Student: How does a binder grip a surface where positively charged arginines sit among greasy side chains? That is the problem posed by this periplasmic protein from Burkholderiaceae, and our binder is a nanobody, numbered sequentially along its chain.

Target: MIITFASQPPVYQGDVPSLTFAAFADGEHIACTISAEALEDHFGAASWREEDLQQAFESHRSSIEGAAEHVLSRVGGTSTSVMLRSGFFRFREARAQTSSSRA

Starting nanobody: QVQLVESGGGLAKPGGSLRLSCVATGTLKNFSVKGWYRQAPGKDRELVAEIDRDGSASYADSVKGRFTISRDDAKNAVYLQMSDLKSEDTAVYYCNIESFDLTGGMIVLDDYWGQGTRVTVSS

The two are predicted to dock like this:
Amino acid sequence: MIITFASQPPVYQGDVPSLTFAAFADGEHIACTISAEALEDHFGAASWREEDLQQAFESHRSSIEGAAEHVLSRVGGTSTSVMLRSGFFRFREARAQTSSSRA
Amino acid sequence: QVQLVESGGGLAKPGGSLRLSCVATGTLKNFSVKGWYRQAPGKDRELVAEIDRDGSASYADSVKGRFTISRDDAKNAVYLQMSDLKSEDTAVYYCNIESFDLTGGMIVLDDYWGQGTRVTVSS
Repeated sequence: MIITFASQPPVYQGDVPSLTFAAFADGEHIACTISAEALEDHFGAASWREEDLQQAFESHRSSIEGAAEHVLSRVGGTSTSVMLRSGFFRFREARAQTSSSRA
Repeated sequence: QVQLVESGGGLAKPGGSLRLSCVATGTLKNFSVKGWYRQAPGKDRELVAEIDRDGSASYADSVKGRFTISRDDAKNAVYLQMSDLKSEDTAVYYCNIESFDLTGGMIVLDDYWGQGTRVTVSS
């Protein structure tokens, strides 16, 4: 399965403070959402205000996209959306940081 | 809420065997990937073995042929049979379970970790 991500800034959603960004799994569009809590807990967001969430996302875009890729590869390409919550990231950075290896 | 309870760690001599067990309390979603990770002092946590929802297992090169992962989904359990233990296997071993359903409109992969069980291999 080949996964790519749109380069546009993520879309802020104030009702459930979160950011939504686009992935494509074998060409199929999948909405990926990361919670404000996850951005604050794991990616340095200073607050849950939109500008702070956007800054945290862009500063850690590759790590957040890597987490979405991991979820998509586990669940397969049949989902129309995935949600990344704070609990998912407790030990994920240790794996993601070491798994960018060349084969 | 799901909690993972590990057991089976302890002291072993080189060439010895241990069997690690991990049982999830509570209810897992219908699909899961289960695994064992380890962390030696001063080193990063590394994948030891994982077993996919279809029963396919994979192993770190350093443990292939010596360790066997298995799962018992009726008991919400995953096991690691460790044989031919070496001093380099000394670490805290952590159980990991990723759990998900495919029937929702928005997929959430639940990620659970145990507190760790220590394995010490020394003469």

Tutor: It has to cover the greasy parts without stranding the charges. Initially, its CDR3 loop pairs backbones with the target's strand at S81 and M83, while its acidic residues meet target R74, R85 and R95. Every structure and binding outcome here is a computational call, with nothing measured.

Student: The start is our baseline, and swaps are always in the binder. Assume F31W were introduced in CDR1. Is binding predicted to drop?

Tutor: Yes, sharply. F31 has no steady target contact, and with tryptophan the model cannot place the binder reliably. The contacts don't explain why.

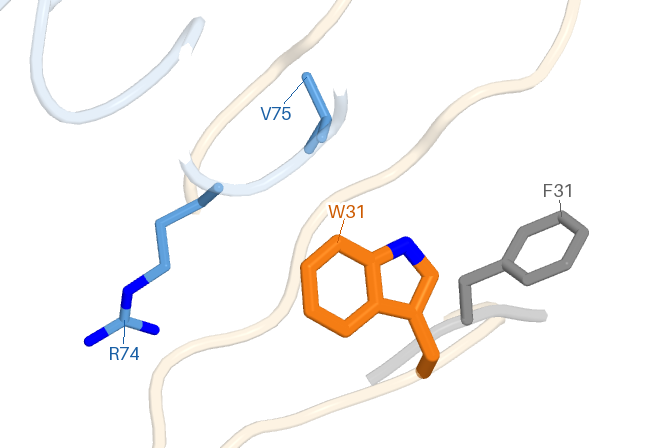
F31W near target R74 and V75, with the old side chain gray, the new one orange and target residues blue. Each close-up shows one of several predicted models, with close polar atoms joined by dashes; the text counts only contacts that most of the models share.

Student: Tell me what L109Q in CDR3 does to predicted affinity.

Tutor: It lowers it. Leucine rests against target V71 and F88, whereas glutamine keeps only F88. A polar amide probably suits this greasy patch poorly.

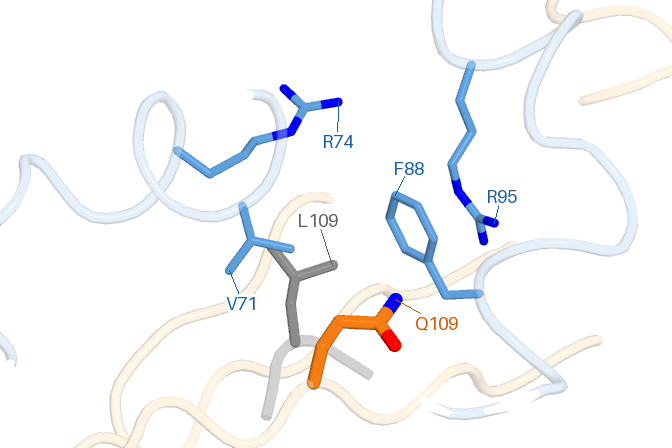
L109Q with target V71, R74, F88 and R95.

Student: Does M106I in CDR3 compromise predicted binding relative to the baseline?

Tutor: Yes, badly. M106 lies against target M83, and isoleucine leaves no trustworthy pose. Branching near the backbone may fit less well than a flexible methionine beside the paired strands.

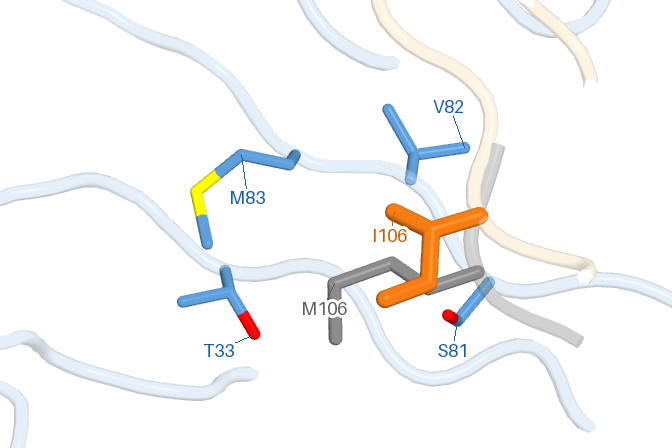
M106I with target S81, V82 and M83.

Student: Would L102I, in the same loop, tighten or loosen the modelled grip?

Tutor: Loosen it greatly. L102 touches target V75, and its isomer yields no dependable complex. Both are greasy, so shape is the likely issue.

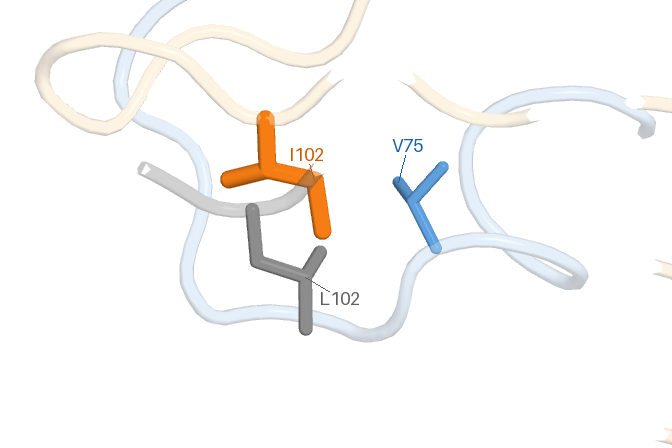
L102I laid onto the earlier design's pose, beside target V75.

Student: Is the CDR3 variant F100W predicted to bind more tightly than the baseline?

Tutor: No, far less tightly. F100 sits against target R74 and V75, where a flat ring suits both arginine and valine. With tryptophan the placement becomes uncertain, perhaps because the larger ring doesn't fit.

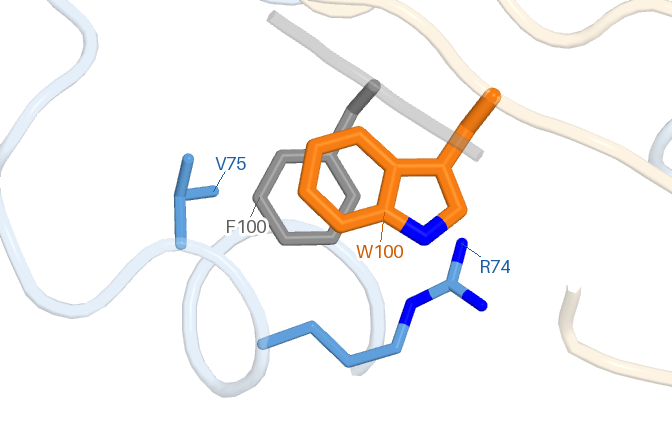
F100W with target R74 and V75.

Student: Assume D110M were introduced in CDR3. Is binding predicted to drop?

Tutor: Yes, steeply. D110 forms a salt bridge with target R85, which neutral methionine cannot do. That may be why no convincing pose emerges.

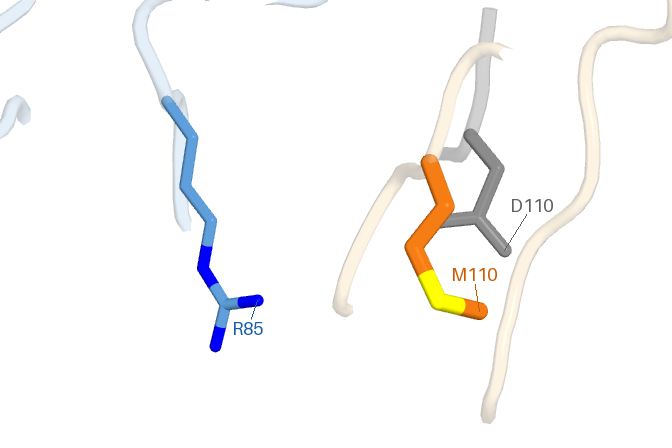
D110M with target R85.

Student: Tell me what E50D in CDR2 does to predicted affinity.

Tutor: It lowers it greatly. E50 pairs its charge with target R74, and the aspartate design finds no settled position. Aspartate is equally negative but one carbon shorter, so reach probably matters.

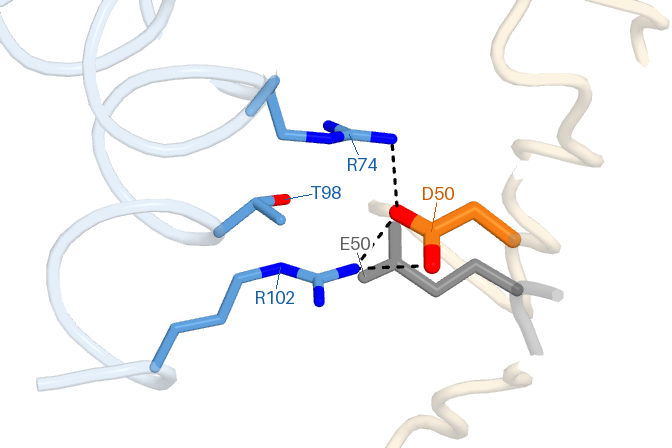
E50D with target R74, T98 and R102.

Student: Does D111N in CDR3 compromise predicted binding?

Tutor: Yes, severely. D111 makes a salt bridge with target R95, and with asparagine the model loses confidence in the complex. The shapes are similar, which points to the missing charge.

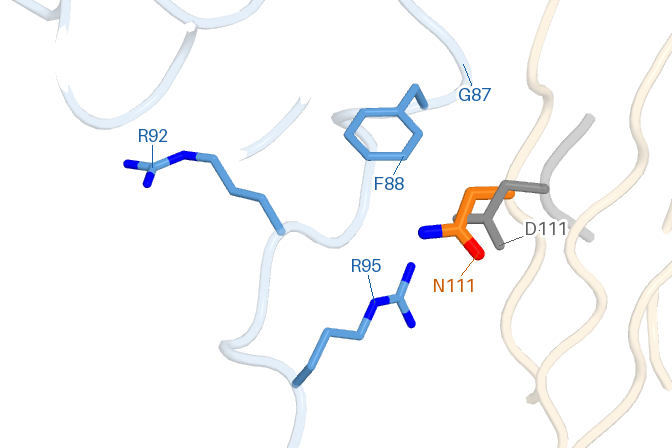
D111N with target G87, F88, R92 and R95.

Student: Would F100L tighten or loosen the modelled grip?

Tutor: Loosen it, by a lot, leaving no reliable pose. Leucine is greasy but presumably cannot cover target R74 and V75 as phenylalanine's flat face does.

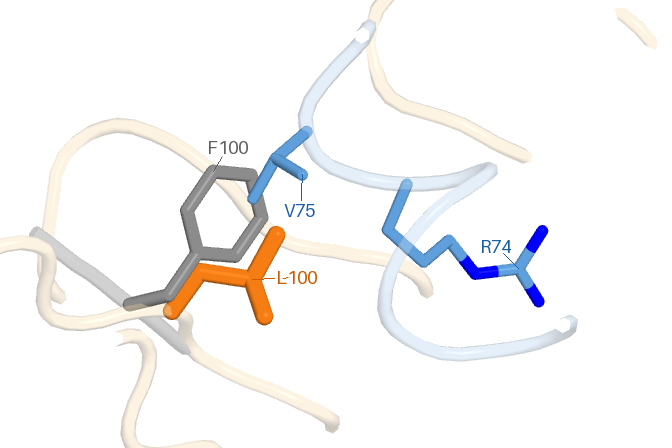
F100L with target R74 and V75.

Student: Is the CDR3 variant E98Y predicted to bind more tightly than the baseline?

Tutor: No, much less tightly. E98 hydrogen-bonds to target H70 and forms salt bridges with R74 and R95. Tyrosine adds bulk and removes the charge between those arginines, plausibly why its placement is unresolved.

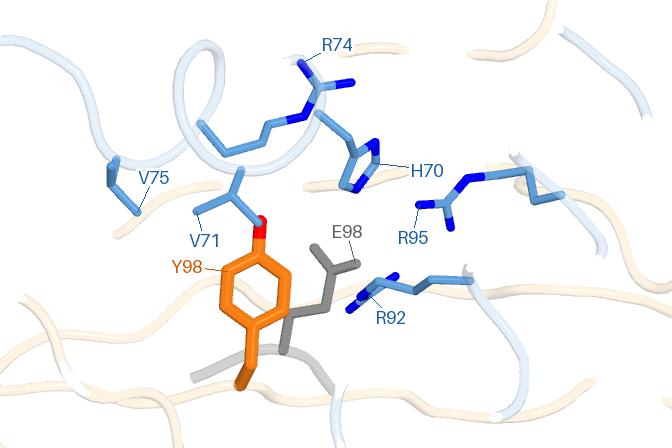
E98Y with target H70, R74 and R95.

Student: Assume R53Q/L109Y were introduced, in CDR2 and CDR3. Is binding predicted to drop?

Tutor: Yes, heavily. R53 only grazes target R74 and V75, while L109 contacts V71 and F88, and the new design has no credible pose. Tyrosine may crowd that patch, but either swap could be responsible.

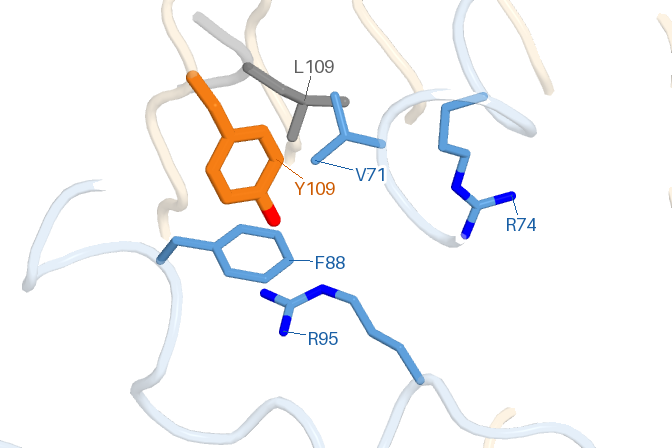
L109Y with target V71, R74, F88 and R95.

Student: Tell me what F100I does to predicted affinity.

Tutor: It lowers it sharply, with no dependable arrangement replacing the contacts to target R74 and V75. Tryptophan, leucine and isoleucine all fare badly, suggesting that phenylalanine's size and flatness both matter.

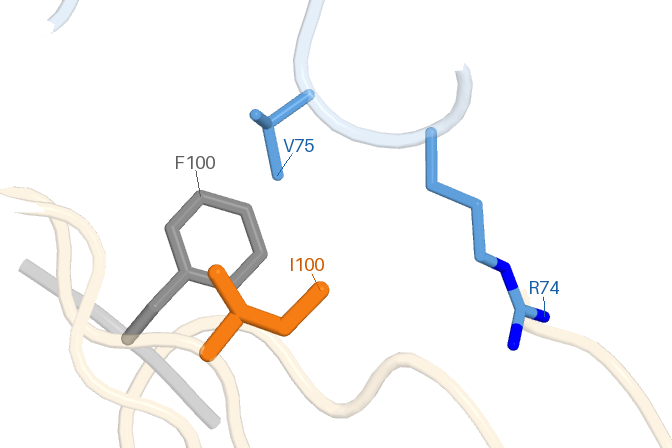
F100I with target R74 and V75.

Student: Does F31W/L109P compromise predicted binding relative to the baseline?

Tutor: No, it's a large improvement and becomes the baseline. W31 reaches target V75, and P109 keeps leucine's contacts with V71 and F88 while adding L84. Binder Y37 also meets target T98, E98 settles against H70, and F100 reaches V71.

Proline is compact and nonpolar, and may stiffen the loop in a useful shape. Since F31W alone fares badly, proline makes the difference when W31 is present. Without a design carrying L109P alone, we can't tell whether tryptophan helps.

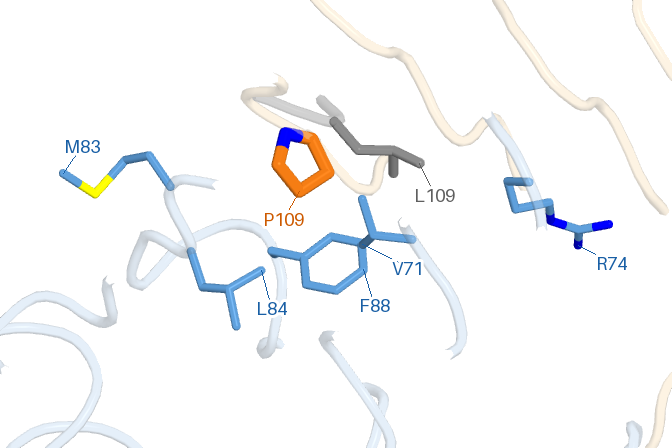
L109P with target V71, L84 and F88.

Student: On that baseline, would E98L/D111Y tighten or loosen the modelled grip?

Tutor: Loosen it greatly. E98's hydrogen bond to target H70 and salt bridge with R74 give way to leucine merely brushing H70 and F88. Y111 keeps aspartate's contact with F88 and adds R95, but the binder shifts, and its Y37, L102 and I107 lose target T98, V75 and V71, respectively. Removing negative charge beside arginines is a likely cause, though the swaps can't be separated.

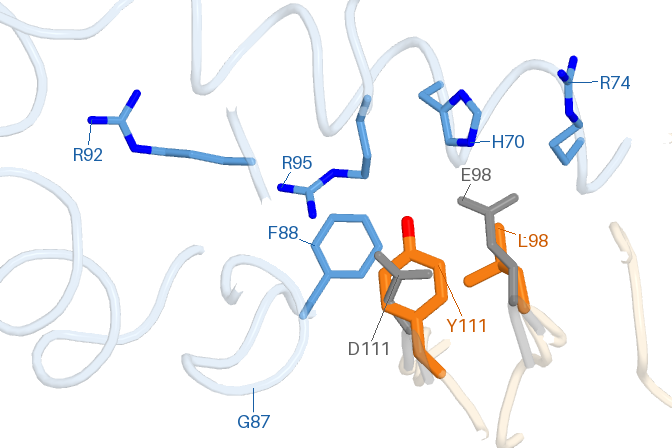
E98L/D111Y with target H70, R74, F88 and R95.

Student: Is the CDR3 variant V108A predicted to bind more tightly than the baseline?

Tutor: No, far less tightly. Valine leans on target R85, while alanine touches M83 instead, and binder R45 gains target F91. Valine offers more surface and favors an extended backbone, either of which may matter beside the target's strand.

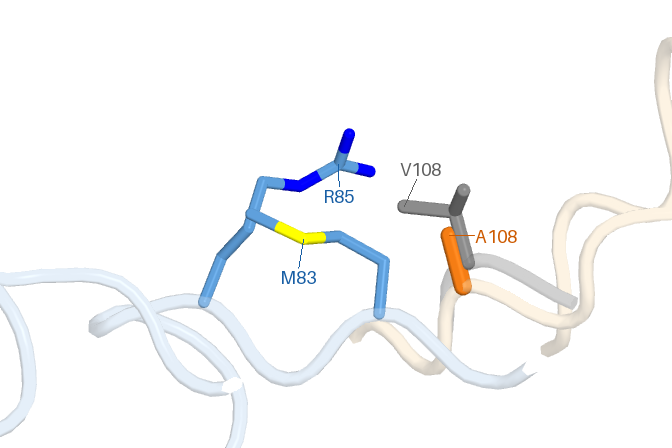
V108A with target M83 and R85.

Student: Assume V33I in CDR1 were introduced together with D111N. Is binding predicted to drop?

Tutor: No, it's predicted to stay about level, so the baseline stands. I33 touches target R74 as valine does. N111 keeps the contact with target F88 and hydrogen-bonds to its backbone, while its own backbone bonds to R90. Binder D110 gains target G87 and a salt bridge with R90, but Y37 loses T98. These changes may offset one another.

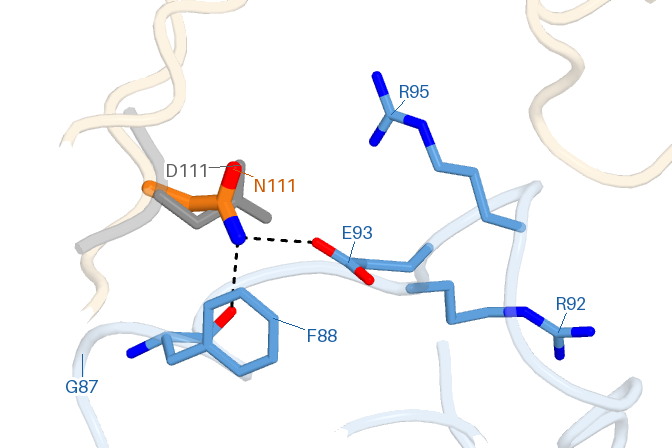
D111N with target G87, F88, R92 and R95.

Student: Tell me what V33I alone does to predicted affinity.

Tutor: It raises it, and this becomes the baseline. The contact is still target R74, whose hydrocarbon stem the extra carbon may cover better. Binder R45 gains a backbone hydrogen bond with target Q97, V108 meets M83, and W113 meets A94. The comparison suggests that D111N cancels this benefit in the paired design.

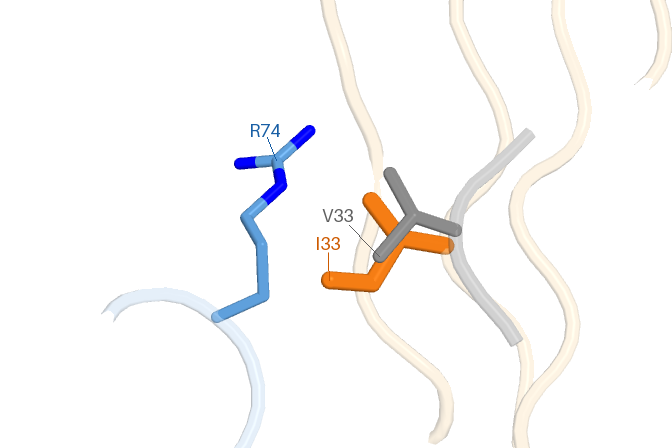
V33I with target R74.

Student: Does T103E in CDR3 compromise predicted binding relative to that baseline?

Tutor: No, it's an improvement, and it is carried forward. T103 has no steady contact, whereas glutamate forms a salt bridge with target R85. Binder L102 loses target V75, and I107 loses V71 and V82, but the new charge pair apparently outweighs that.

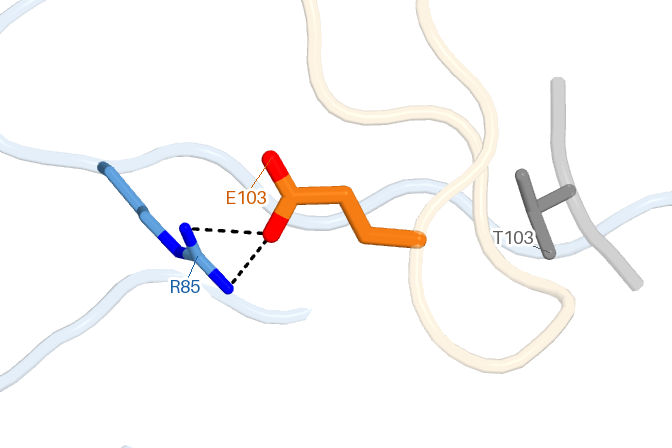
T103E beside target R85, with the old binder laid onto the new pose.

Student: Which design comes out best overall?

Tutor: F31W/V33I/T103E/L109P, which has a confidently modelled interface and is predicted to bind far better than the start.

Its sequence: QVQLVESGGGLAKPGGSLRLSCVATGTLKNWSIKGWYRQAPGKDRELVAEIDRDGSASYADSVKGRFTISRDDAKNAVYLQMSDLKSEDTAVYYCNIESFDLEGGMIVPDDYWGQGTRVTVSS

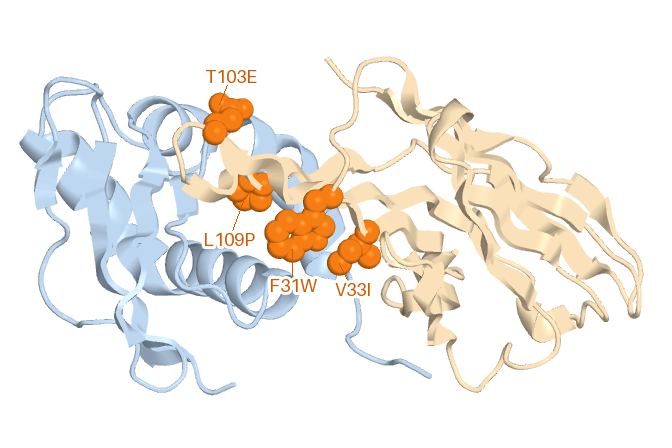
The whole final complex, target pale blue and binder pale orange, with side chains that differ from the start as orange spheres.

Student: So what does this target want from a binder?

Tutor: The predictions favor acids that reach its arginines: binder E50 and E98 for target R74, E98 and D111 for R95, and E103 for R85. They also favor closely fitted nonpolar side chains: binder F100 over target V71, R74 and V75, I33 against R74, and P109 against V71, L84 and F88. W31 covers V75, but is supported only alongside P109.

Along the target's strand, they favor keeping binder M106 and V108, with I107 pairing backbones with target S81 and M83. The framework's Y37, Q39, R45 and W113 meet the target's stretch from F91 to S99, though no swap probes them.

They argue against shortening E50, neutralizing the interface acids, replacing F100, shrinking V108 or putting glutamine at 109. Even mild-looking swaps such as L102I and M106I fare badly in the starting design, so the predictions favor matching shape and reach as carefully as charge.